# Designing a minibinder for a Verrucomicrobiota toxin

A surface that mixes greasy side chains with charged ones poses an awkward chemical problem: a binder has to cover the hydrophobic patches without stranding the neighboring charges away from water or a partner. The site considered here, on a toxin from Verrucomicrobiota, presents that mixture across helices and a short strand.

The target sequence, which may be one domain of the toxin, is: MNLEFTKAAVGDLKSIRQYTLETWGGEKEEVYLNDLWKMFEYILDDSSRWRFRNDLFPGCQVASQGRHVILFRVQGNTLQIVRILQSAMDFPSHLKGNE

The starting design is an 87-residue helical minibinder: SEEEARRAVRRFQRALVRFLREALRRGIRDLSEEEARRYKREIRRIMRRYGVDPSKVTFRFAGFLLLSAVSEDEYVEMMKLLSKIFQ

Predicted complex (target, then binder):
């Protein structure tokens, strides 16, 4: 199964990296980003384990890692990371611009 | 030294970006299994050239290096290619 990112998800990753670097320093930033990426690999291993949130967008599944929730969907043989949002965020509010 | 190691990684990062930009410029988007293995070997050769341990060439490592080095649009396309190379 191939892994892809939306442009918005890449923006989320860049923002997470910058925030964690500024707030926690480089060592903790590296650990946090590494753990986030390990979750991408874990989802790739078996995407069927994760809860559906079709109310957010068609085919949406969610997985939590640390302070973030990974919003993804499977399309054919591709796992697409759609967004990576903070757990406390109002997801519908942060997804409206994607329609 | 730690500083020399960071410089080696930055040199590898630039070389990797150049390699992937050239692949995308040629219109390479889909790879056969044989092509993917060839590209993986070429990336490992680049790592050895710049003194970076080739055993550390993973999809995750490349993803970290590219995140700070390229635009969001380039990152999307480069990661599609790398996903096929490292599957």
């Amino acid at each position: 199964m191939n892994l892809e990112f939306t442009k918005a998800a890449v923006g989320d990753l860049k923002s997470i990296r910058q925030y964690t670097l500024e707030t926690w320093g480089g060592e903790k930033e590296e650990v946090y980003l590494n753990d986030l990426w390990k979750m991408f690999e874990y989802i790739l291993d078996d995407s069927s384990r994760w809860r559906f949130r079709n109310d957010l967008f068609p085919g949406c599944q969610v997985a939590s890692q640390g302070r973030h929730v990974i919003l993804f969907r499977v399309q054919g043989n591709t796992l697409q990371i759609v967004r990576i949002l903070q757990s406390a965020m109002d997801f519908p509010s942060h997804l409206k611009g994607n329609e | 030294s730690e500083e020399e190691a960071r410089r080696a990684v930055r040199r590898f990062q630039r070389a990797l970006v150049r390699f992937l930009r050239e692949a995308l410029r040629r219109g390479i988007r889909d790879l056969s299994e044989e092509e993917a293995r060839r590209y993986k070997r070429e990336i490992r050769r680049i790592m050895r050239r710049y003194g970076v341990d080739p055993s550390k060439v993973t999809f995750r490592f490349a993803g970290f290096l590219l995140l700070s080095a390229v635009s969001e649009d380039e990152y999307v396309e480069m990661m599609k290619l790398l996903s096929k190379i490292f599957q």

All structures and rankings here come from computation, and none reflects a measured affinity. Each variant is compared with the parent sequence, meaning the best design so far, and its changes are carried forward only if it ranks better.

1. What happens when M79H puts a polar ring on the binder's fourth helix? The variant ranks about the same, so the parent sequence stays. M79 rests against target F5 and W37, and histidine keeps those contacts while also reaching target L3. Meanwhile, binder S83 loses its hydrogen bond to the L3 backbone. The gain and the loss may offset each other.

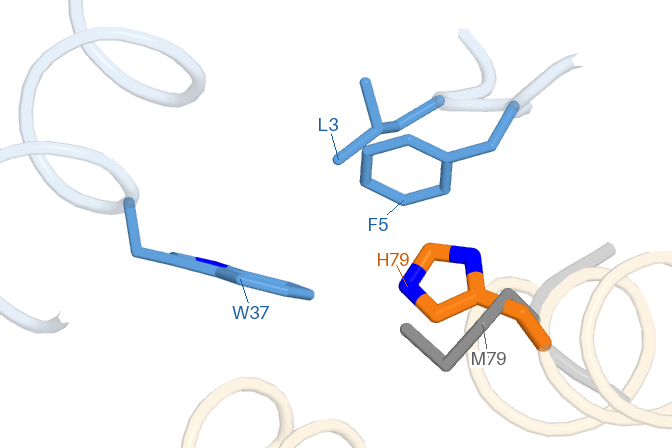
M79H is shown with the old side chain in gray, the new one in orange, and target L3, F5 and W37 in blue. Throughout, dashed lines are the polar contacts of just the one model drawn; only those that persist from model to model count as bonds in the text.

2. How does V70D, in the loop between the binder's third and fourth helices, fare? It ranks far worse. V70 has a backbone hydrogen bond with target K14, whereas aspartate only grazes that lysine. An acid near a lysine might look attractive, but no salt bridge appears. Valine may help hold the loop in the shape that the hydrogen bond requires.

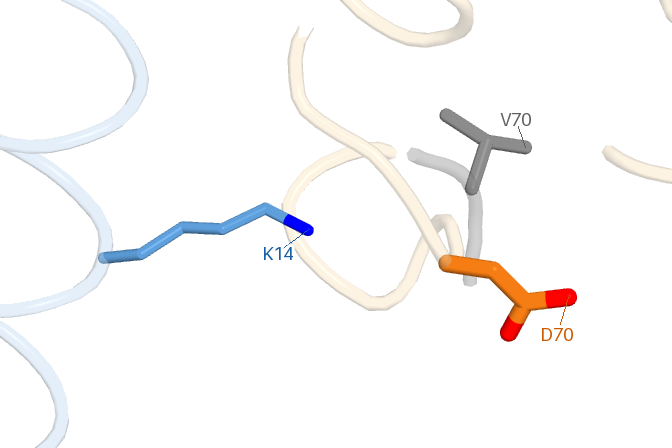
V70D is shown beside target K14.

3. What do Y75L and V76D do together on the fourth helix? The calculation strongly disfavors them. In the parent sequence, Y75 lies against target F5 and V10, and V76 against target K7. The variant cannot be placed reliably, so its contacts are unknown. Removing an aromatic ring or putting a charge at a packing position could each be responsible.

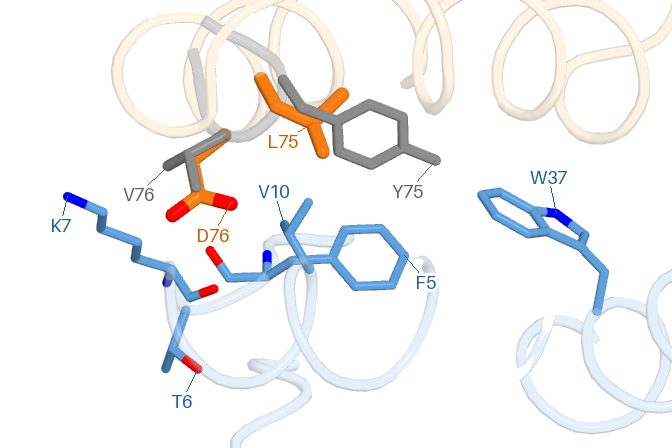
Y75L and V76D are laid onto the parent sequence's pose, with target F5, T6, K7, V10 and W37.

4. What do G63A and F64R do together on the third helix? The variant ranks better and becomes the parent sequence. G63 hardly reaches target W37, but alanine's methyl group settles against it. F64 packs against target L33, N34 and W37, while arginine lies along target E30, L33 and W37 and forms a salt bridge with E29. Binder R60 loses its hydrogen bond to target N34, and binder Y75 leaves target F5. Closer packing, alanine's preference for helices and the new charge pair could all contribute, so neither change can take the credit alone.

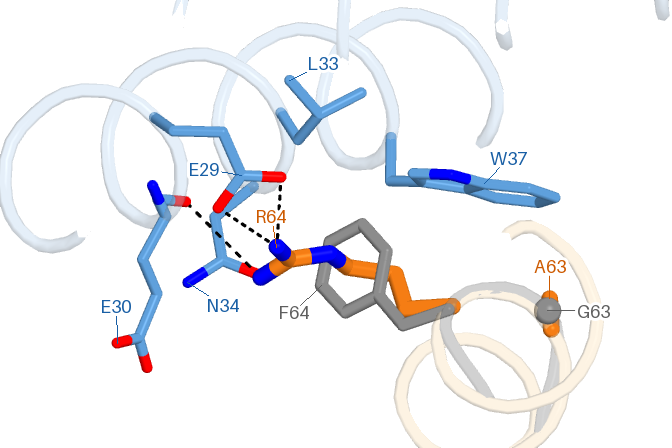
G63A and F64R are shown with target E29, E30, L33, N34 and W37.

5. What is the effect of E72G on the fourth helix? The predicted effect is strongly negative. E72 stretches across target K7, V10, G11 and K14, whereas glycine barely reaches V10 and K14. Binder F59 also loses contact with target W37. The missing packing is a likely cause, and glycine's flexibility may loosen the helix as well.

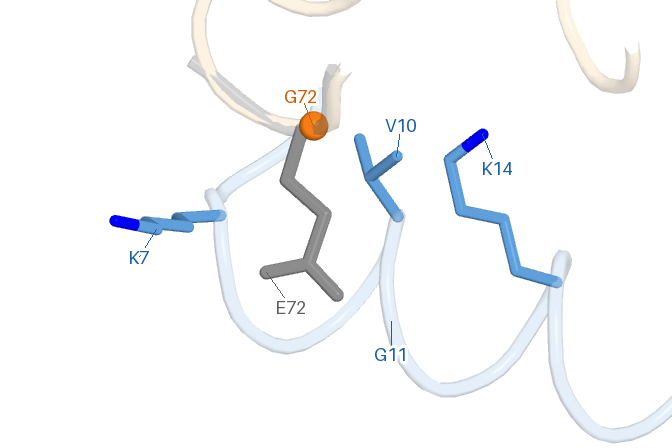
E72G is shown with target K7, V10, G11 and K14.

6. How does E72Y, with an aromatic ring at the same position, compare? It ranks far worse than the parent sequence. No trustworthy arrangement emerges to show what replaces glutamate's contacts with target K7, V10, G11 and K14. Together with the glycine result, this suggests that the spot suits a slender side chain, perhaps with a negative charge to complement the nearby lysines.

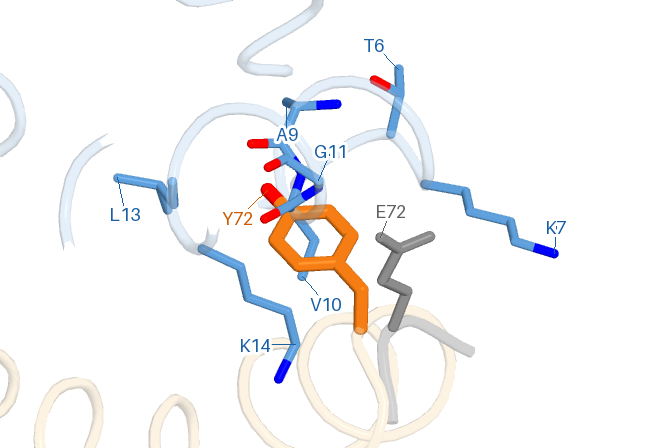
E72Y is laid onto the parent sequence's pose, with target T6, K7, A9, V10, G11, L13 and K14.

7. What if A63L and L67A move a leucine one turn along the third helix? The swap is heavily disfavored by the calculation. In the parent sequence, A63 meets target W37, while L67 nestles against target L13, K14 and R17 and has a backbone hydrogen bond with K14. The variant's placement is uncertain. Crowding at binder position 63, a gap at 67, or both could explain the result.

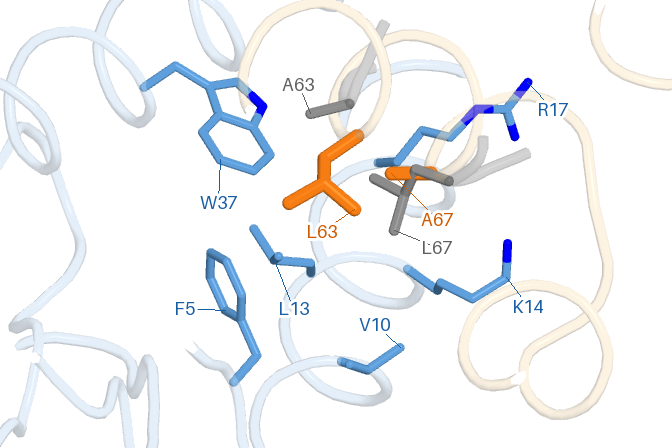
A63L and L67A are shown with target F5, V10, L13, K14, R17 and W37.

8. Where does the combination of R64E on the third helix and K84V on the fourth rank? It ranks worse. The salt bridge from R64 to target E29 gives way to neighboring negative charges, although E64 makes a hydrogen bond to target W37 and a backbone hydrogen bond with target R17. Binder R60 trades its salt bridge with target E41 for a hydrogen bond to N34. Binder L67 loses its backbone hydrogen bond with target K14, and binder E72 leaves target G11. Position 84 only brushes target N2 in either form, making repulsion at 64 the likelier cause, though the pair does not isolate it.

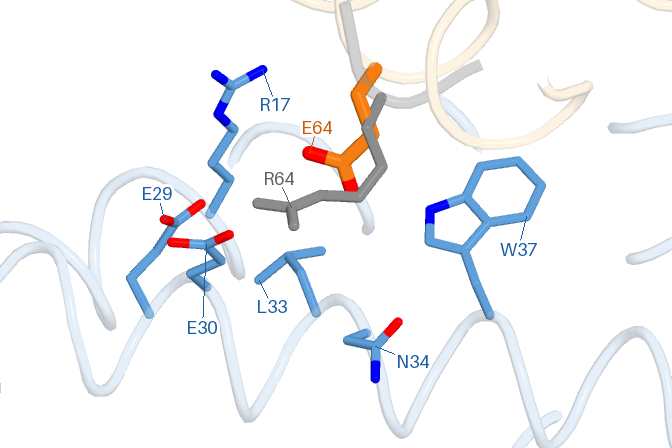
R64E is shown with target R17, E29, E30, L33, N34 and W37.

9. Does L67I, which keeps the side chain's size but moves its branch, make a difference? Yes, the predicted effect is negative. Isoleucine preserves the packing against target L13 and K14 and the backbone hydrogen bond with K14, but it loses leucine's contact with target R17. Shape seems to matter here along with hydrophobicity.

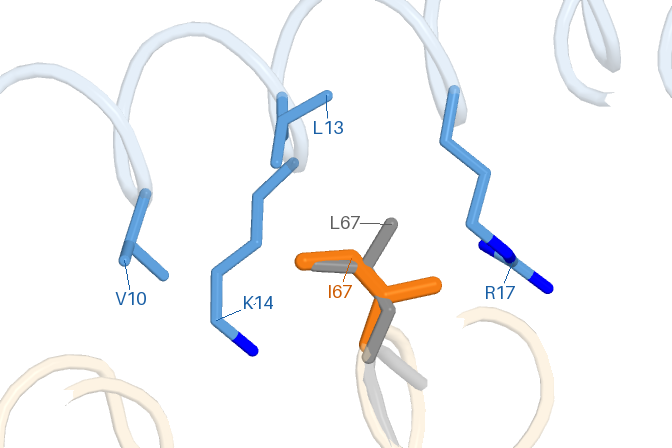
L67I is shown with target V10, L13, K14 and R17.

10. How do L67M and Y75F fare as a pair? They are disfavored by the calculation. Methionine still covers target L13, K14 and R17, but the backbone hydrogen bond with K14 disappears. Phenylalanine keeps tyrosine's contact with target V10 and adds W37. Elsewhere, binder R60 gains a hydrogen bond to target N34, and binder E72 loses touch with target G11. The losses around K14 and G11 may outweigh the gains, but either change could be at fault.

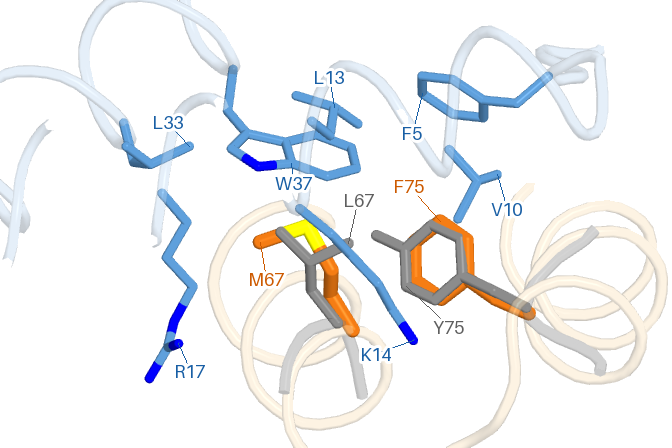
L67M and Y75F are shown with target F5, V10, L13, K14, R17, L33 and W37.

11. What happens when F59L removes a ring from the third helix? The calculation favors the variant, and it becomes the parent sequence. F59 sits against target L3 and W37, while leucine only skims W37. Binder R60 also comes near the like charge of target K38, and binder R64 stops touching target E30. These contacts do not explain the improvement.

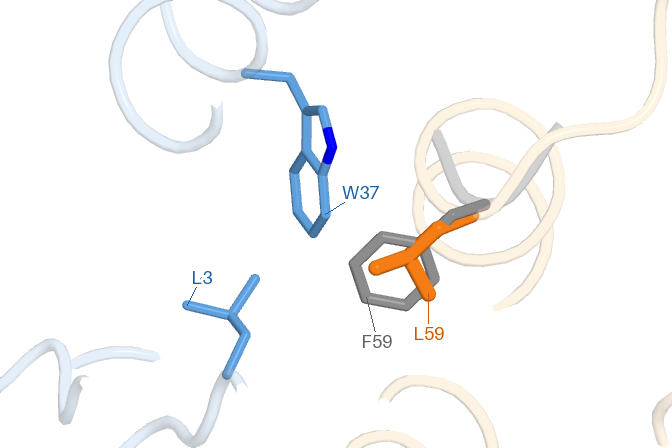
F59L is shown with target L3 and W37.

12. Does A23L, on the binder's first helix, affect the ranking? The ranking is essentially unchanged, and A23 stays. Neither alanine nor leucine makes a lasting contact with the target, which probably explains why the extra bulk matters so little.

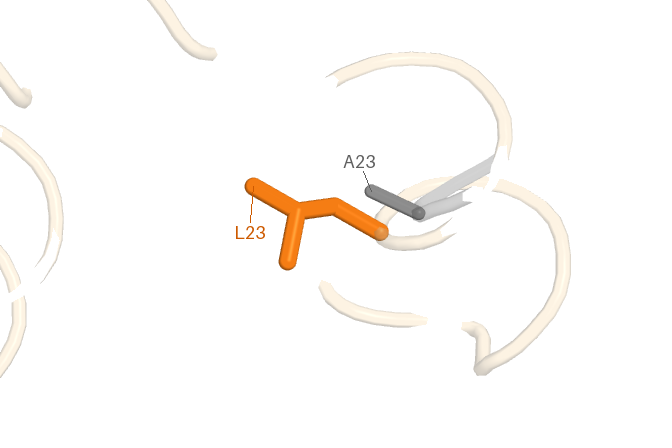
A23L is shown, with no target residue close enough to be drawn.

13. What does R64Q do by exchanging a positive charge for a neutral amide? Its predicted effect is about neutral, so the parent sequence keeps R64. Arginine's salt bridge with target E29 and its packing against L33 are replaced by glutamine's contact with target W37. Binder Q87 also loses a hydrogen bond to target N2. The salt bridge therefore looks dispensable, at least when other packing is available.

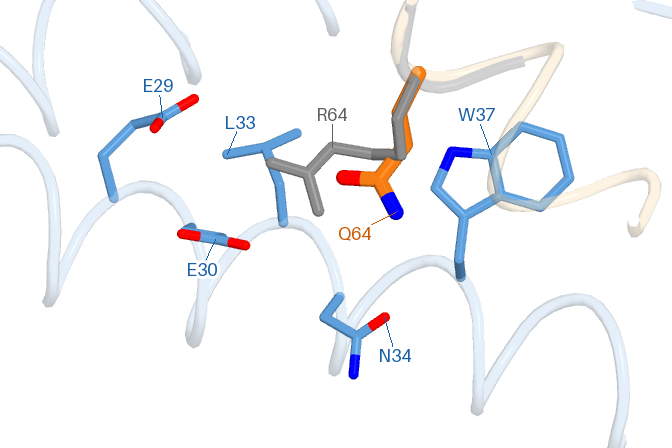
R64Q is shown with target E29, E30, L33, N34 and W37.

14. What comes of combining R64E with L67A? The variant ranks far worse. In the parent sequence, R64 engages target E29 and L33, and L67 engages target L13, K14 and R17. The variant has no dependable placement to compare with this. An acid near E29 and a shortened side chain at binder position 67 are both plausible liabilities, but their shares cannot be separated.

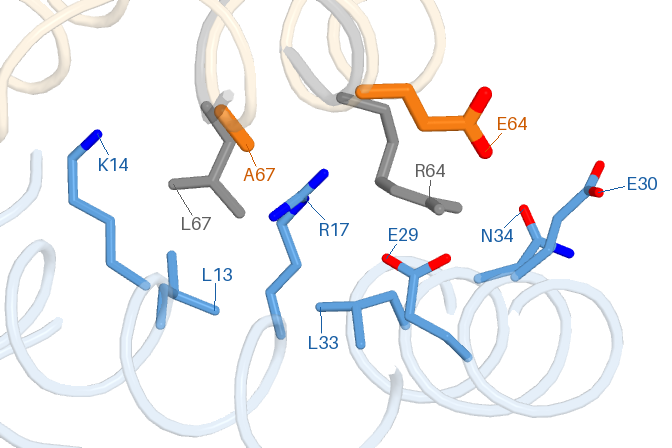
R64E and L67A are laid onto the parent sequence's pose, with target L13, K14, R17, E29, E30, L33 and N34.

15. Does removing a hydroxyl group from the second helix with Y50F matter? The variant ranks roughly level with the parent sequence and is not carried forward. Neither ring has a consistent contact with the target, so the hydroxyl appears to play little part at the interface.

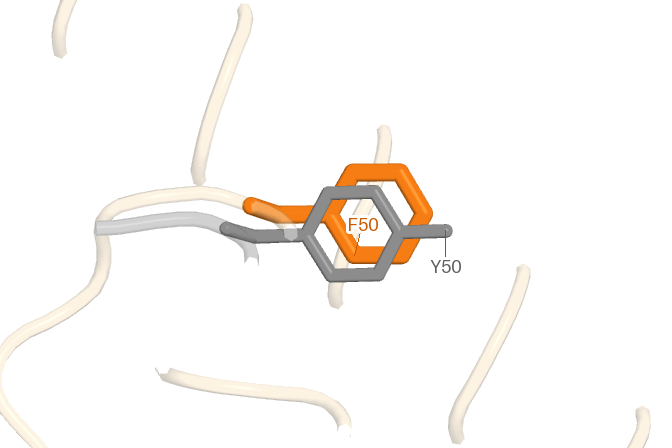
Y50F is shown, with no target residue near enough to appear.

16. How does A63L fare on its own? The predicted effect is strongly negative. Leucine touches target W37, as alanine does, but the surrounding contacts shift. Binder R64 loses its salt bridge with target E29, binder M79 leaves target W37 and picks up L3, and binder R60 gains packing against target E41. Since R64Q gives up that salt bridge at little cost, the likelier explanation is that leucine's bulk disturbs the wider fit around W37.

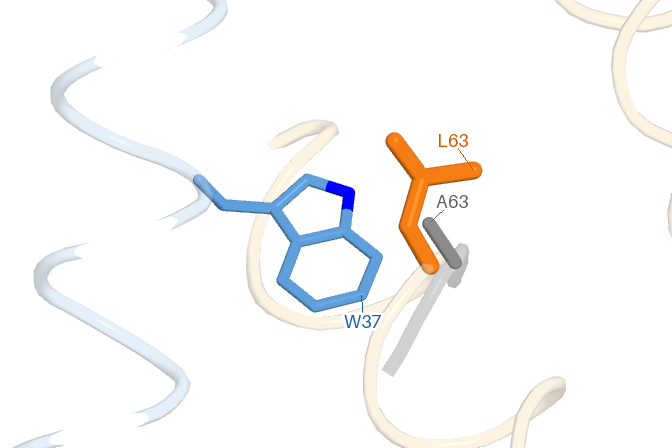
A63L is shown beside target W37.

17. What is the result of S68D on the third helix together with M79V on the fourth? The calculation has no clear preference, and the parent sequence stands. S68 scarcely meets target R17, whereas aspartate lies against it and forms a salt bridge. Valine keeps methionine's contact with target F5 but loses W37. A gain may cancel a loss, or both changes may matter little.

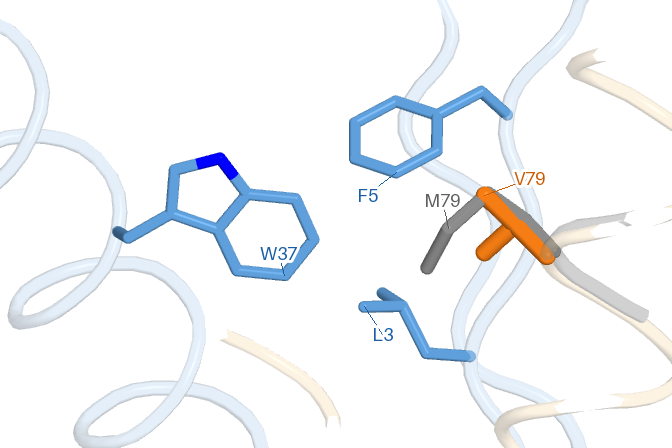
M79V is shown with target L3, F5 and W37.

The best design overall is variant 11, which carries F59L, G63A and F64R. It ranks far better than the starting design, and its interface is predicted with confidence.

Its sequence is: SEEEARRAVRRFQRALVRFLREALRRGIRDLSEEEARRYKREIRRIMRRYGVDPSKVTLRFAARLLLSAVSEDEYVEMMKLLSKIFQ

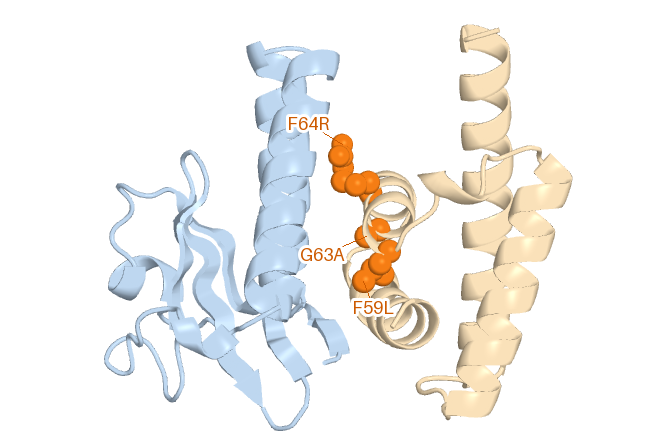
The final complex is shown with the target in pale blue, the binder in pale orange, and the side chains that differ from the start as orange spheres.

The predictions favor an interface carried by the binder's third and fourth helices and the loop between them. The region around target K14 is especially demanding. There the calculation prefers leucine at binder position 67, reaching target L13, K14 and R17, valine at 70, with its backbone hydrogen bond to K14, and glutamate at 72, lying between target K7 and K14. Binder Y75 and V76 cover target V10 and K7 and are worth keeping, although the evidence comes only from paired changes.

Around target W37, the predictions favor a small residue such as alanine at binder position 63, leucine over phenylalanine at 59, and either arginine or glutamine at 64. Position 79 is more forgiving, with histidine ranking alongside methionine. The modelled interface also has salt bridges from binder R60 to target E41 and from binder D73 to target K7, while binder K80, S83 and Q87 line the target's strand, but no variant tests those positions.

The changes to avoid are bulk at binder position 63, isoleucine at 67, aspartate at 70, and glycine or tyrosine at 72. With less certainty, because they appear only in pairs, the predictions also argue against an acid at 64 or 76 and against alanine or methionine in place of L67.